Student: The target is an antirestriction protein from Capnocytophaga.

Its sequence: MNYILNEIRIYVGTYKKYNEGNLFGKWFTLSNYDDIEAFYADCKRLHQDEEDPELMFQDWKCPPIFDGFIGECHLDKSIFEMALLLEEMSDDDIEIVQNYIYLTGIPLNEQTIEKAQERYIGYFSTETDFAEYYAEQTGLLQNIPDEVAMYFDYEAYARDLDFMEHNNHYFYNY

The starting minibinder, 64 residues long: RPYEMMDRNYEKLSARYPEPGRRFAAFREARAAGAPEARLSRLYRAAFRYLIEQDQEDLQRLLR

This is the structural model for those sequences.
């Protein structure tokens, strides 16, 4: 069972019942369905007392990485595909992608996962720690004698670096 | 409109169901203060969540 889909739950009523003050509905867990069509079919079965039920998603719970995938009358079709991709990723990798989405505003899709991974630099407790790491990786001080390099002002250097950062996760800004 | 049903019935709901009433009051206060739609949606759904646990026949009679 896909553990990501098990965390996605939607309370499904209808607009007709809602407007009449009738909150009849049910919590549906997406892990119980093979695809979005199976989910919708079961929702319509619950409301089969109506000839052509107009489904209303009245409440939902989902992981933050899916923010924007669920609305009152909208469920992003790709949510099942994305959950399958995320299931194969470590929790650390999922967190990296989530921070990248926050920084760029680009919604979750296969391309955003690839870009996040390609552009990821690392986790650093402080901007200065990142600057020290980056200076080493680029060889900034490789030809400077140790007795001089020991006085290098990493704090000043860090202030001039142009990278994206959120929750101590650092990404290239390209 | 999703907020209209509770707005219309605010006094009846608050009198019958104090906890949903308090949560919907928080929603109305936030809306008056100009809160973002995302926050309004979360506050509204918090009140809604308690109502779906109530006896639906009693709720329907109240909202008639």
């Amino acid at each position: 069972m896909n553990y990501i889909l098990n965390e996605i739950r939607i309370y499904v009523g209808t607009y007709k019942k809602y407007n009449e003050g009738n909150l009849f509905g049910k919590w549906f867990t997406l892990s119980n369905y093979d695809d979005i069509e199976a989910f919708y079919a079961d929702c319509k079965r619950l409301h089969q007392d109506e000839e052509d039920p107009e489904l209303m998603f009245q409440d939902w719970k989902c992981p933050p990485i899916f923010d924007g995938f669920i609305g009152e009358c909208h469920l992003d079709k790709s949510i099942f595909e994305m959950a399958l991709l995320l299931e194969e990723m470590s929790d650390d990798d999922i967190e990296i992608v989530q921070n990248y989405i926050y920084l760029t505003g680009i919604p979750l899709n296969e391309q955003t996962i690839e870009k996040a991974q390609e552009r990821y630099i690392g986790y650093f407790s402080t901007e200065t720690d990142f600057a020290e790491y980056y200076a080493e990786q680029t060889g900034l001080l490789q030809n400077i004698p140790d007795e001089v390099a020991m006085y290098f002002d990493y704090e000043a250097y860090a202030r001039d670096l142009d990278f994206m950062e959120h929750n101590n996760h650092y990404f290239y800004n390209y | 409109r999703p907020y209209e049903m509770m707005d219309r019935n605010y006094e009846k709901l608050s009198a019958r169901y104090p906890e949903p009433g308090r949560r919907f009051a928080a929603f109305r206060e936030a809306r008056a203060a100009g809160a973002p739609e995302a926050r309004l949606s979360r506050l509204y759904r918090a009140a809604f969540r308690y109502l779906i646990e109530q006896d639906q026949e009693d709720l329907q009679r109240l909202l008639r």

What is the site like?

Tutor: All structures and binding effects here are inferred by computation, not observed. The target offers aromatic and nonpolar surface around Tyr11, Tyr18 and Leu23, beside a strand carrying Gln58, Asp59 and Trp60. The binder meets it mainly with helix 3. Each design is compared with the baseline, the best one so far.

Student: Does a design with R45V and F48K bind better or worse than the start?

Tutor: Far worse, by prediction. The binder's Arg45, on helix 3, forms a salt bridge with target Asp59 and rests against Trp60, while its Phe48 nestles among target Tyr11, Tyr18, Leu23 and Gln58. The variant has no reliable placement. Losing the charge pair or putting lysine in nonpolar surroundings could each be responsible.

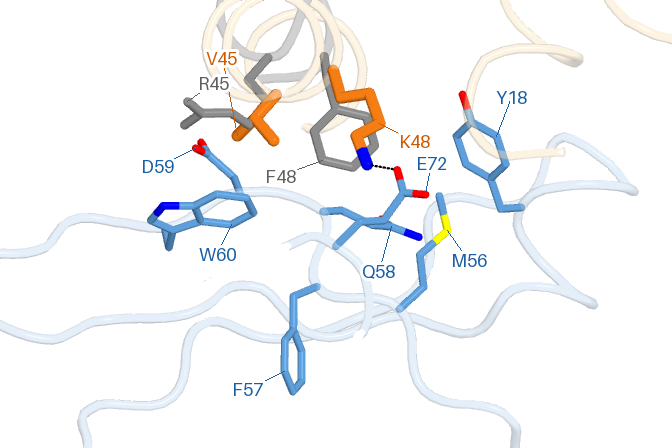
R45V and F48K, with old side chains gray, new ones orange and target residues blue, including Tyr18, Gln58, Asp59 and Trp60. Here and below, any dashes link polar atoms that lie close in one sampled model; a bond that most other predictions lack is treated as absent in the text.

Student: Do M5I and I52M together improve, impair or maintain binding?

Tutor: They likely impair it severely. In the baseline, Met5 on binder helix 1 touches target Tyr18, and Ile52 on helix 3 touches target Tyr11 and Leu23. Afterward, no convincing complex emerges. Both substitutions stay hydrophobic, so shape may matter, but their effects can't be separated.

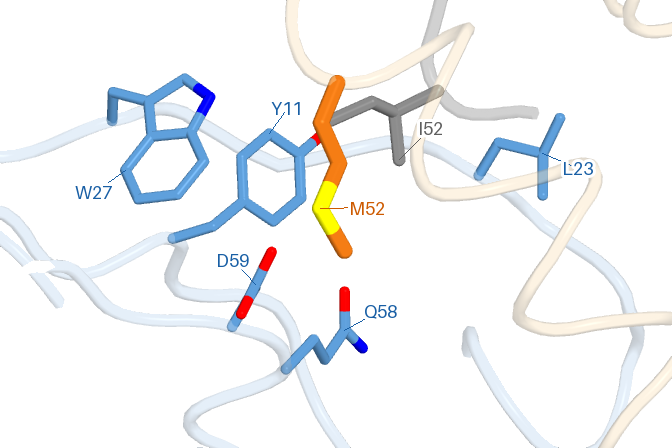
I52M beside target Tyr11, Leu23 and Trp27.

Student: How would binding shift with P20F and A25G?

Tutor: It would probably strengthen. Neither position, both on binder helix 2, keeps contact with the target before or after. Elsewhere, binder Arg45 gains a hydrogen bond to the target's Trp60 backbone and binder Phe48 reaches target Asp59, while binder Gln60 loses its packing against target Asn22. The effect may be indirect, and neither substitution can take sole credit. Both enter the baseline.

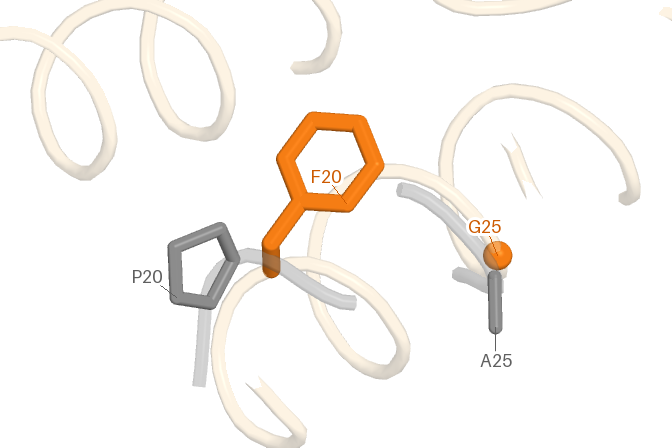
P20F and A25G on the binder.

Student: Is R45M bad news for binding?

Tutor: Yes, the prediction is much worse, with no dependable binding arrangement. Methionine keeps a long side chain but can reproduce neither arginine's salt bridge to target Asp59 nor its side-chain hydrogen bonding. This lone substitution suggests that the polar links to target Asp59 and Trp60 matter greatly.

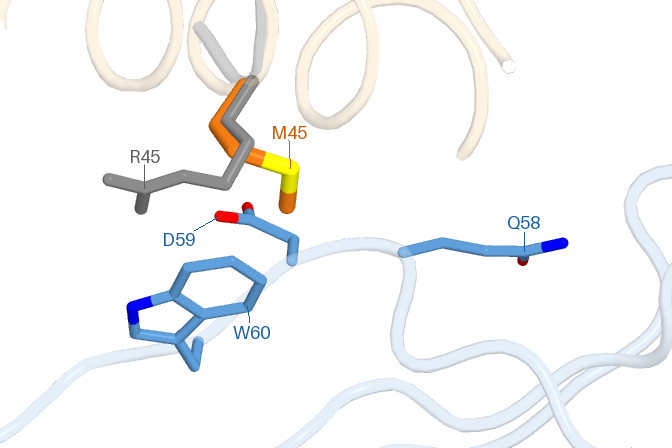
R45M, overlaid on the earlier pose, near target Gln58, Asp59 and Trp60.

Student: Would F48Y with L51Q hurt the binder's grip?

Tutor: Yes, it is expected to weaken sharply. On binder helix 3, Phe48 and Leu51 both lean on target Leu23, and the variant cannot be placed with confidence. Adding a hydroxyl and an amide may make this face too polar, though either could be the main problem.

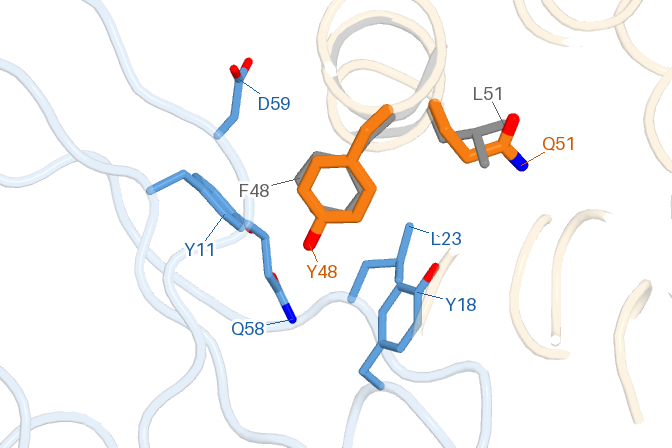
F48Y and L51Q, overlaid on the earlier pose, near target Tyr11, Tyr18 and Leu23.

Student: Is F48Y with Q60S better or worse than the baseline?

Tutor: Worse; predicted binding drops. Binder Tyr48 keeps target Tyr18, Leu23 and Gln58 as neighbours and hydrogen-bonds to Gln58 and the Asn22 backbone, but loses Tyr11 and Asp59. On binder helix 4, Gln60 only grazes target Gly21 and Asn22, and serine makes no lasting contact.

The binder also shifts: its Pro2 and Met5 leave target Tyr18, while its Ile52 and Glu53 make new contacts with target Trp27. The added hydrogen bonds apparently don't repay that rearrangement, though neither substitution is isolated.

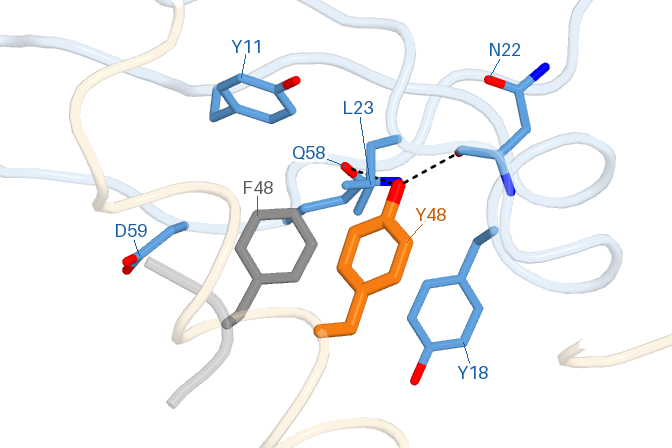
F48Y among target Tyr11, Tyr18, Asn22, Leu23 and Gln58.

Student: What is your estimate for I52A?

Tutor: It likely impairs binding. Binder Ile52 spans target Tyr11, Leu23 and Trp27 in this baseline, whereas alanine just brushes Leu23. Binder Gln60 regains target Asn22, but that seems too little to offset the nonpolar surface left uncovered.

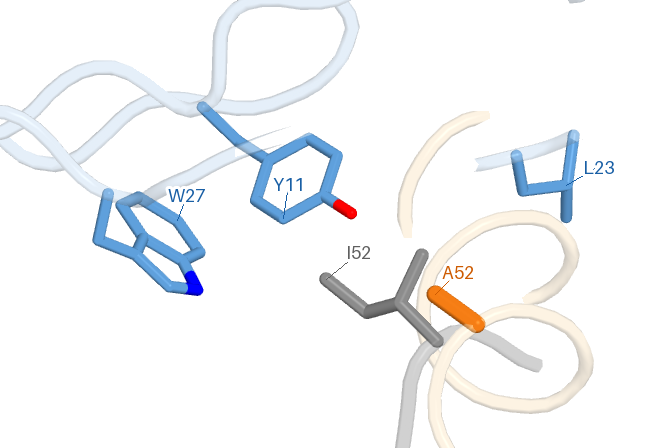
I52A facing target Tyr11, Leu23 and Trp27.

Student: How would binding move with I52R?

Tutor: It would probably stay about level. Arginine gives up target Leu23 but still lies against Tyr11 and Trp27, and adds a salt bridge to Asp59. Binder Leu51 also loses target Leu23, while binder Arg49 is no longer near the like charge of target Lys61. Gains and losses plausibly cancel, with arginine's long chain replacing some of isoleucine's packing. The baseline keeps Ile52.

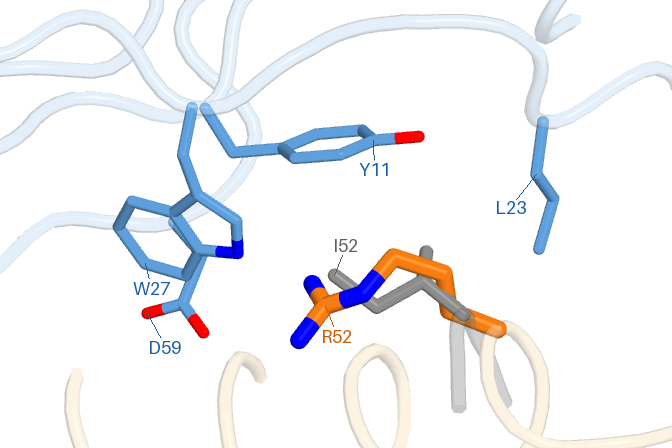
I52R with target Tyr11, Leu23, Trp27 and Asp59.

Student: Would D58E be bad news?

Tutor: No, it's predicted to be good news, and it joins the baseline. This position on binder helix 4 has no persistent target contact with either residue, so contacts don't explain the gain. Glutamate keeps the charge and generally suits helices better than aspartate, which might steady the binder.

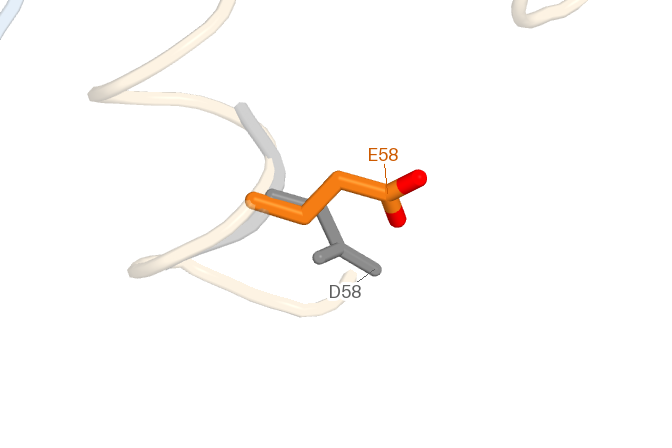
D58E on the binder.

Student: Would I52P hurt the grip?

Tutor: Yes, modelled binding falls steeply, leaving no trustworthy pose. Proline is unlikely to cover target Tyr11, Leu23 and Trp27 as isoleucine does. It also lacks the backbone hydrogen a helix uses for bonding, so it may distort binder helix 3.

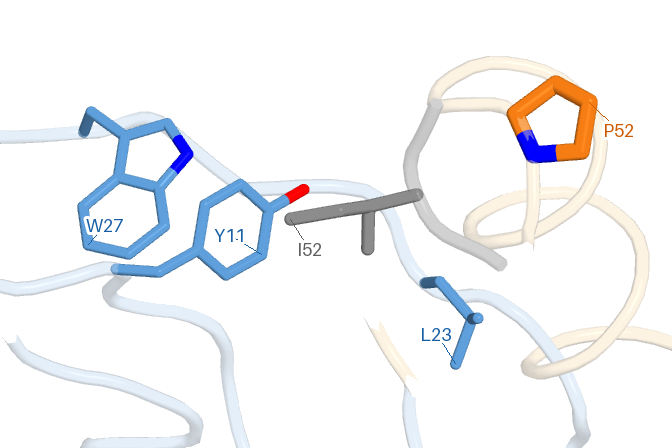
I52P, overlaid on the earlier pose, near target Tyr11, Leu23 and Trp27.

Student: Suppose I'm considering ordering F48L. Better or worse?

Tutor: Worse; computed binding drops. Leucine keeps phenylalanine's contacts with target Tyr18, Leu23 and Gln58 but misses Tyr11. Nearby, binder Ile52 trades target Leu23 and Trp27 for Gln58. Being hydrophobic seems insufficient here without the ring's reach and flat shape.

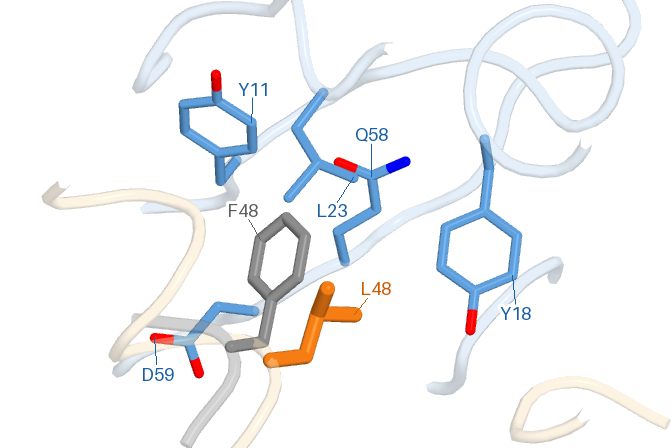
F48L among target Tyr11, Tyr18, Leu23 and Gln58.

Student: Does R49Y improve, impair or maintain binding?

Tutor: It likely impairs it greatly. Arg49, on binder helix 3, supplies a second salt bridge to target Asp59. With tyrosine, no clear binding mode appears. A neutral ring cannot replace that charge pair, which suggests the acidic spot favors having both arginines.

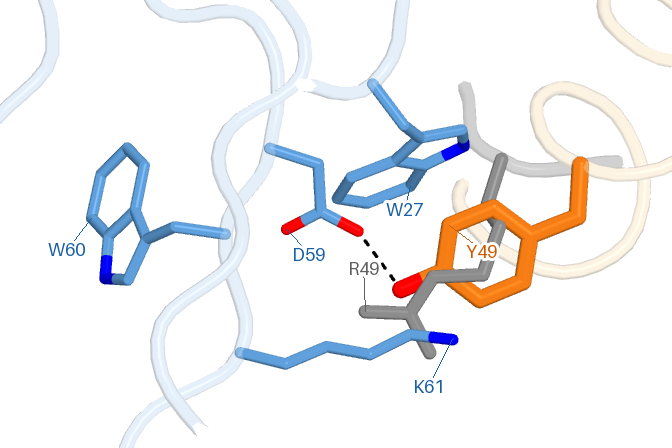
R49Y near target Trp27, Asp59, Trp60 and Lys61.

Student: What shift would Q60T bring?

Tutor: Binding would probably weaken. In the current baseline, binder Gln60 rests against Asn22 in a target loop, while threonine holds no regular contact. It may be too short to reach, and its branching is less favorable in a helix.

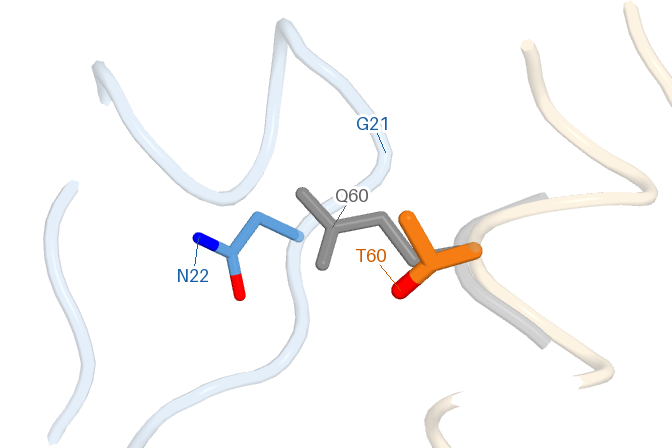
Q60T beside target Gly21 and Asn22.

Student: And is F24Y bad news?

Tutor: No, the prediction improves, and this becomes the baseline. Neither ring at this position on binder helix 2 consistently touches the target. Binder Met6 does gain contact with target Tyr18, so the added hydroxyl may subtly alter how the helices sit, but the connection is uncertain.

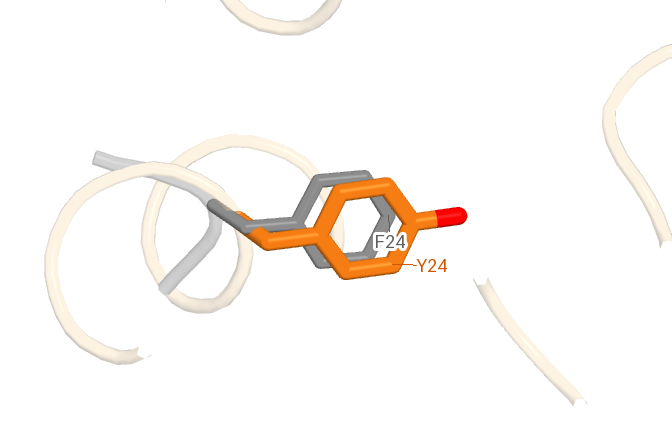
F24Y on the binder.

Student: On this baseline, would F48L hurt the grip?

Tutor: Yes, it is again expected to weaken binding. Leucine retains target Tyr18, Leu23 and Gln58 but loses Tyr11 and Asp59, and binder Arg45 loses its hydrogen bond to the target's Trp60 backbone. New contacts, including a hydrogen bond from binder Gln60 to target Asn22, apparently fail to make up for the ring.

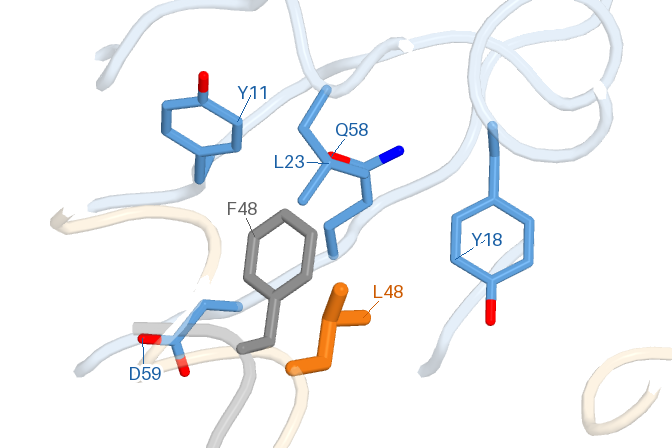
F48L with target Tyr11, Tyr18, Leu23, Gln58 and Asp59.

Student: Does R39E with E57D bind better or worse?

Tutor: Neither; predicted binding is about the same. These positions, on binder helices 3 and 4 respectively, have no sustained target contact before or after, which may be why the pair is tolerated despite a charge reversal. Binder Pro2 loses its contact with target Glu72. The baseline stays unchanged.

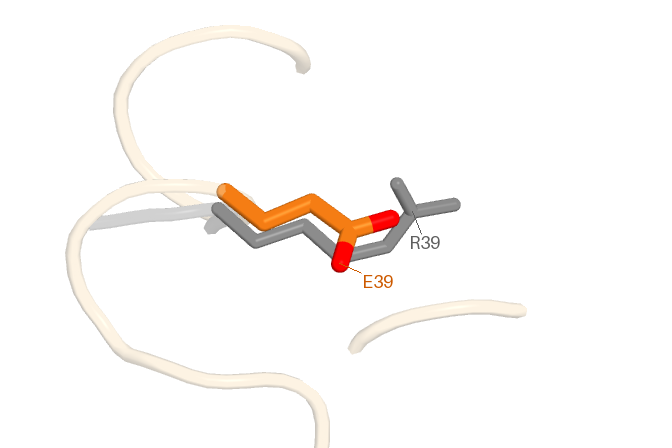
R39E on the binder.

Student: Which design comes out best overall?

Tutor: The one carrying P20F, F24Y, A25G and D58E. It is predicted to bind far better than the start, with a confidently modelled interface, although none of those four residues steadily touches the target.

Its sequence: RPYEMMDRNYEKLSARYPEFGRRYGAFREARAAGAPEARLSRLYRAAFRYLIEQDQEELQRLLR

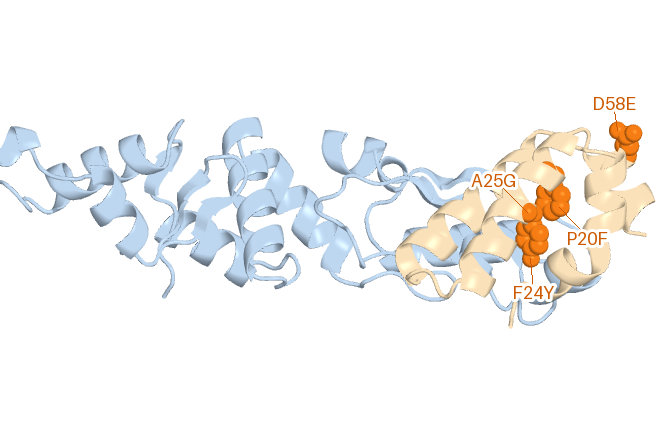
The whole final complex, with the target pale blue, the binder pale orange and side chains that differ from the start as orange spheres.

Student: So what does this target want from a binder?

Tutor: The predictions favor an intact helix 3 that combines charge pairing with close packing. That means arginines at binder positions 45 and 49 for target Asp59, and phenylalanine at 48 to span target Tyr11, Tyr18, Leu23 and Gln58. Binder position 52 does best reaching target Tyr11 and Trp27, as isoleucine and arginine both do, and glutamine is preferred to threonine at 60, beside target Asn22. Binder Met5 and Leu51 add nonpolar contacts, though their individual importance is unresolved.

The predictions disfavor removing either arginine's charge, leucine at 48, and alanine or proline at 52. Designs with lysine or tyrosine at 48, or methionine at 52, also fare worse, but always alongside another substitution. The favored approach is to preserve the contact face and seek gains in the supporting positions of helices 2 and 4.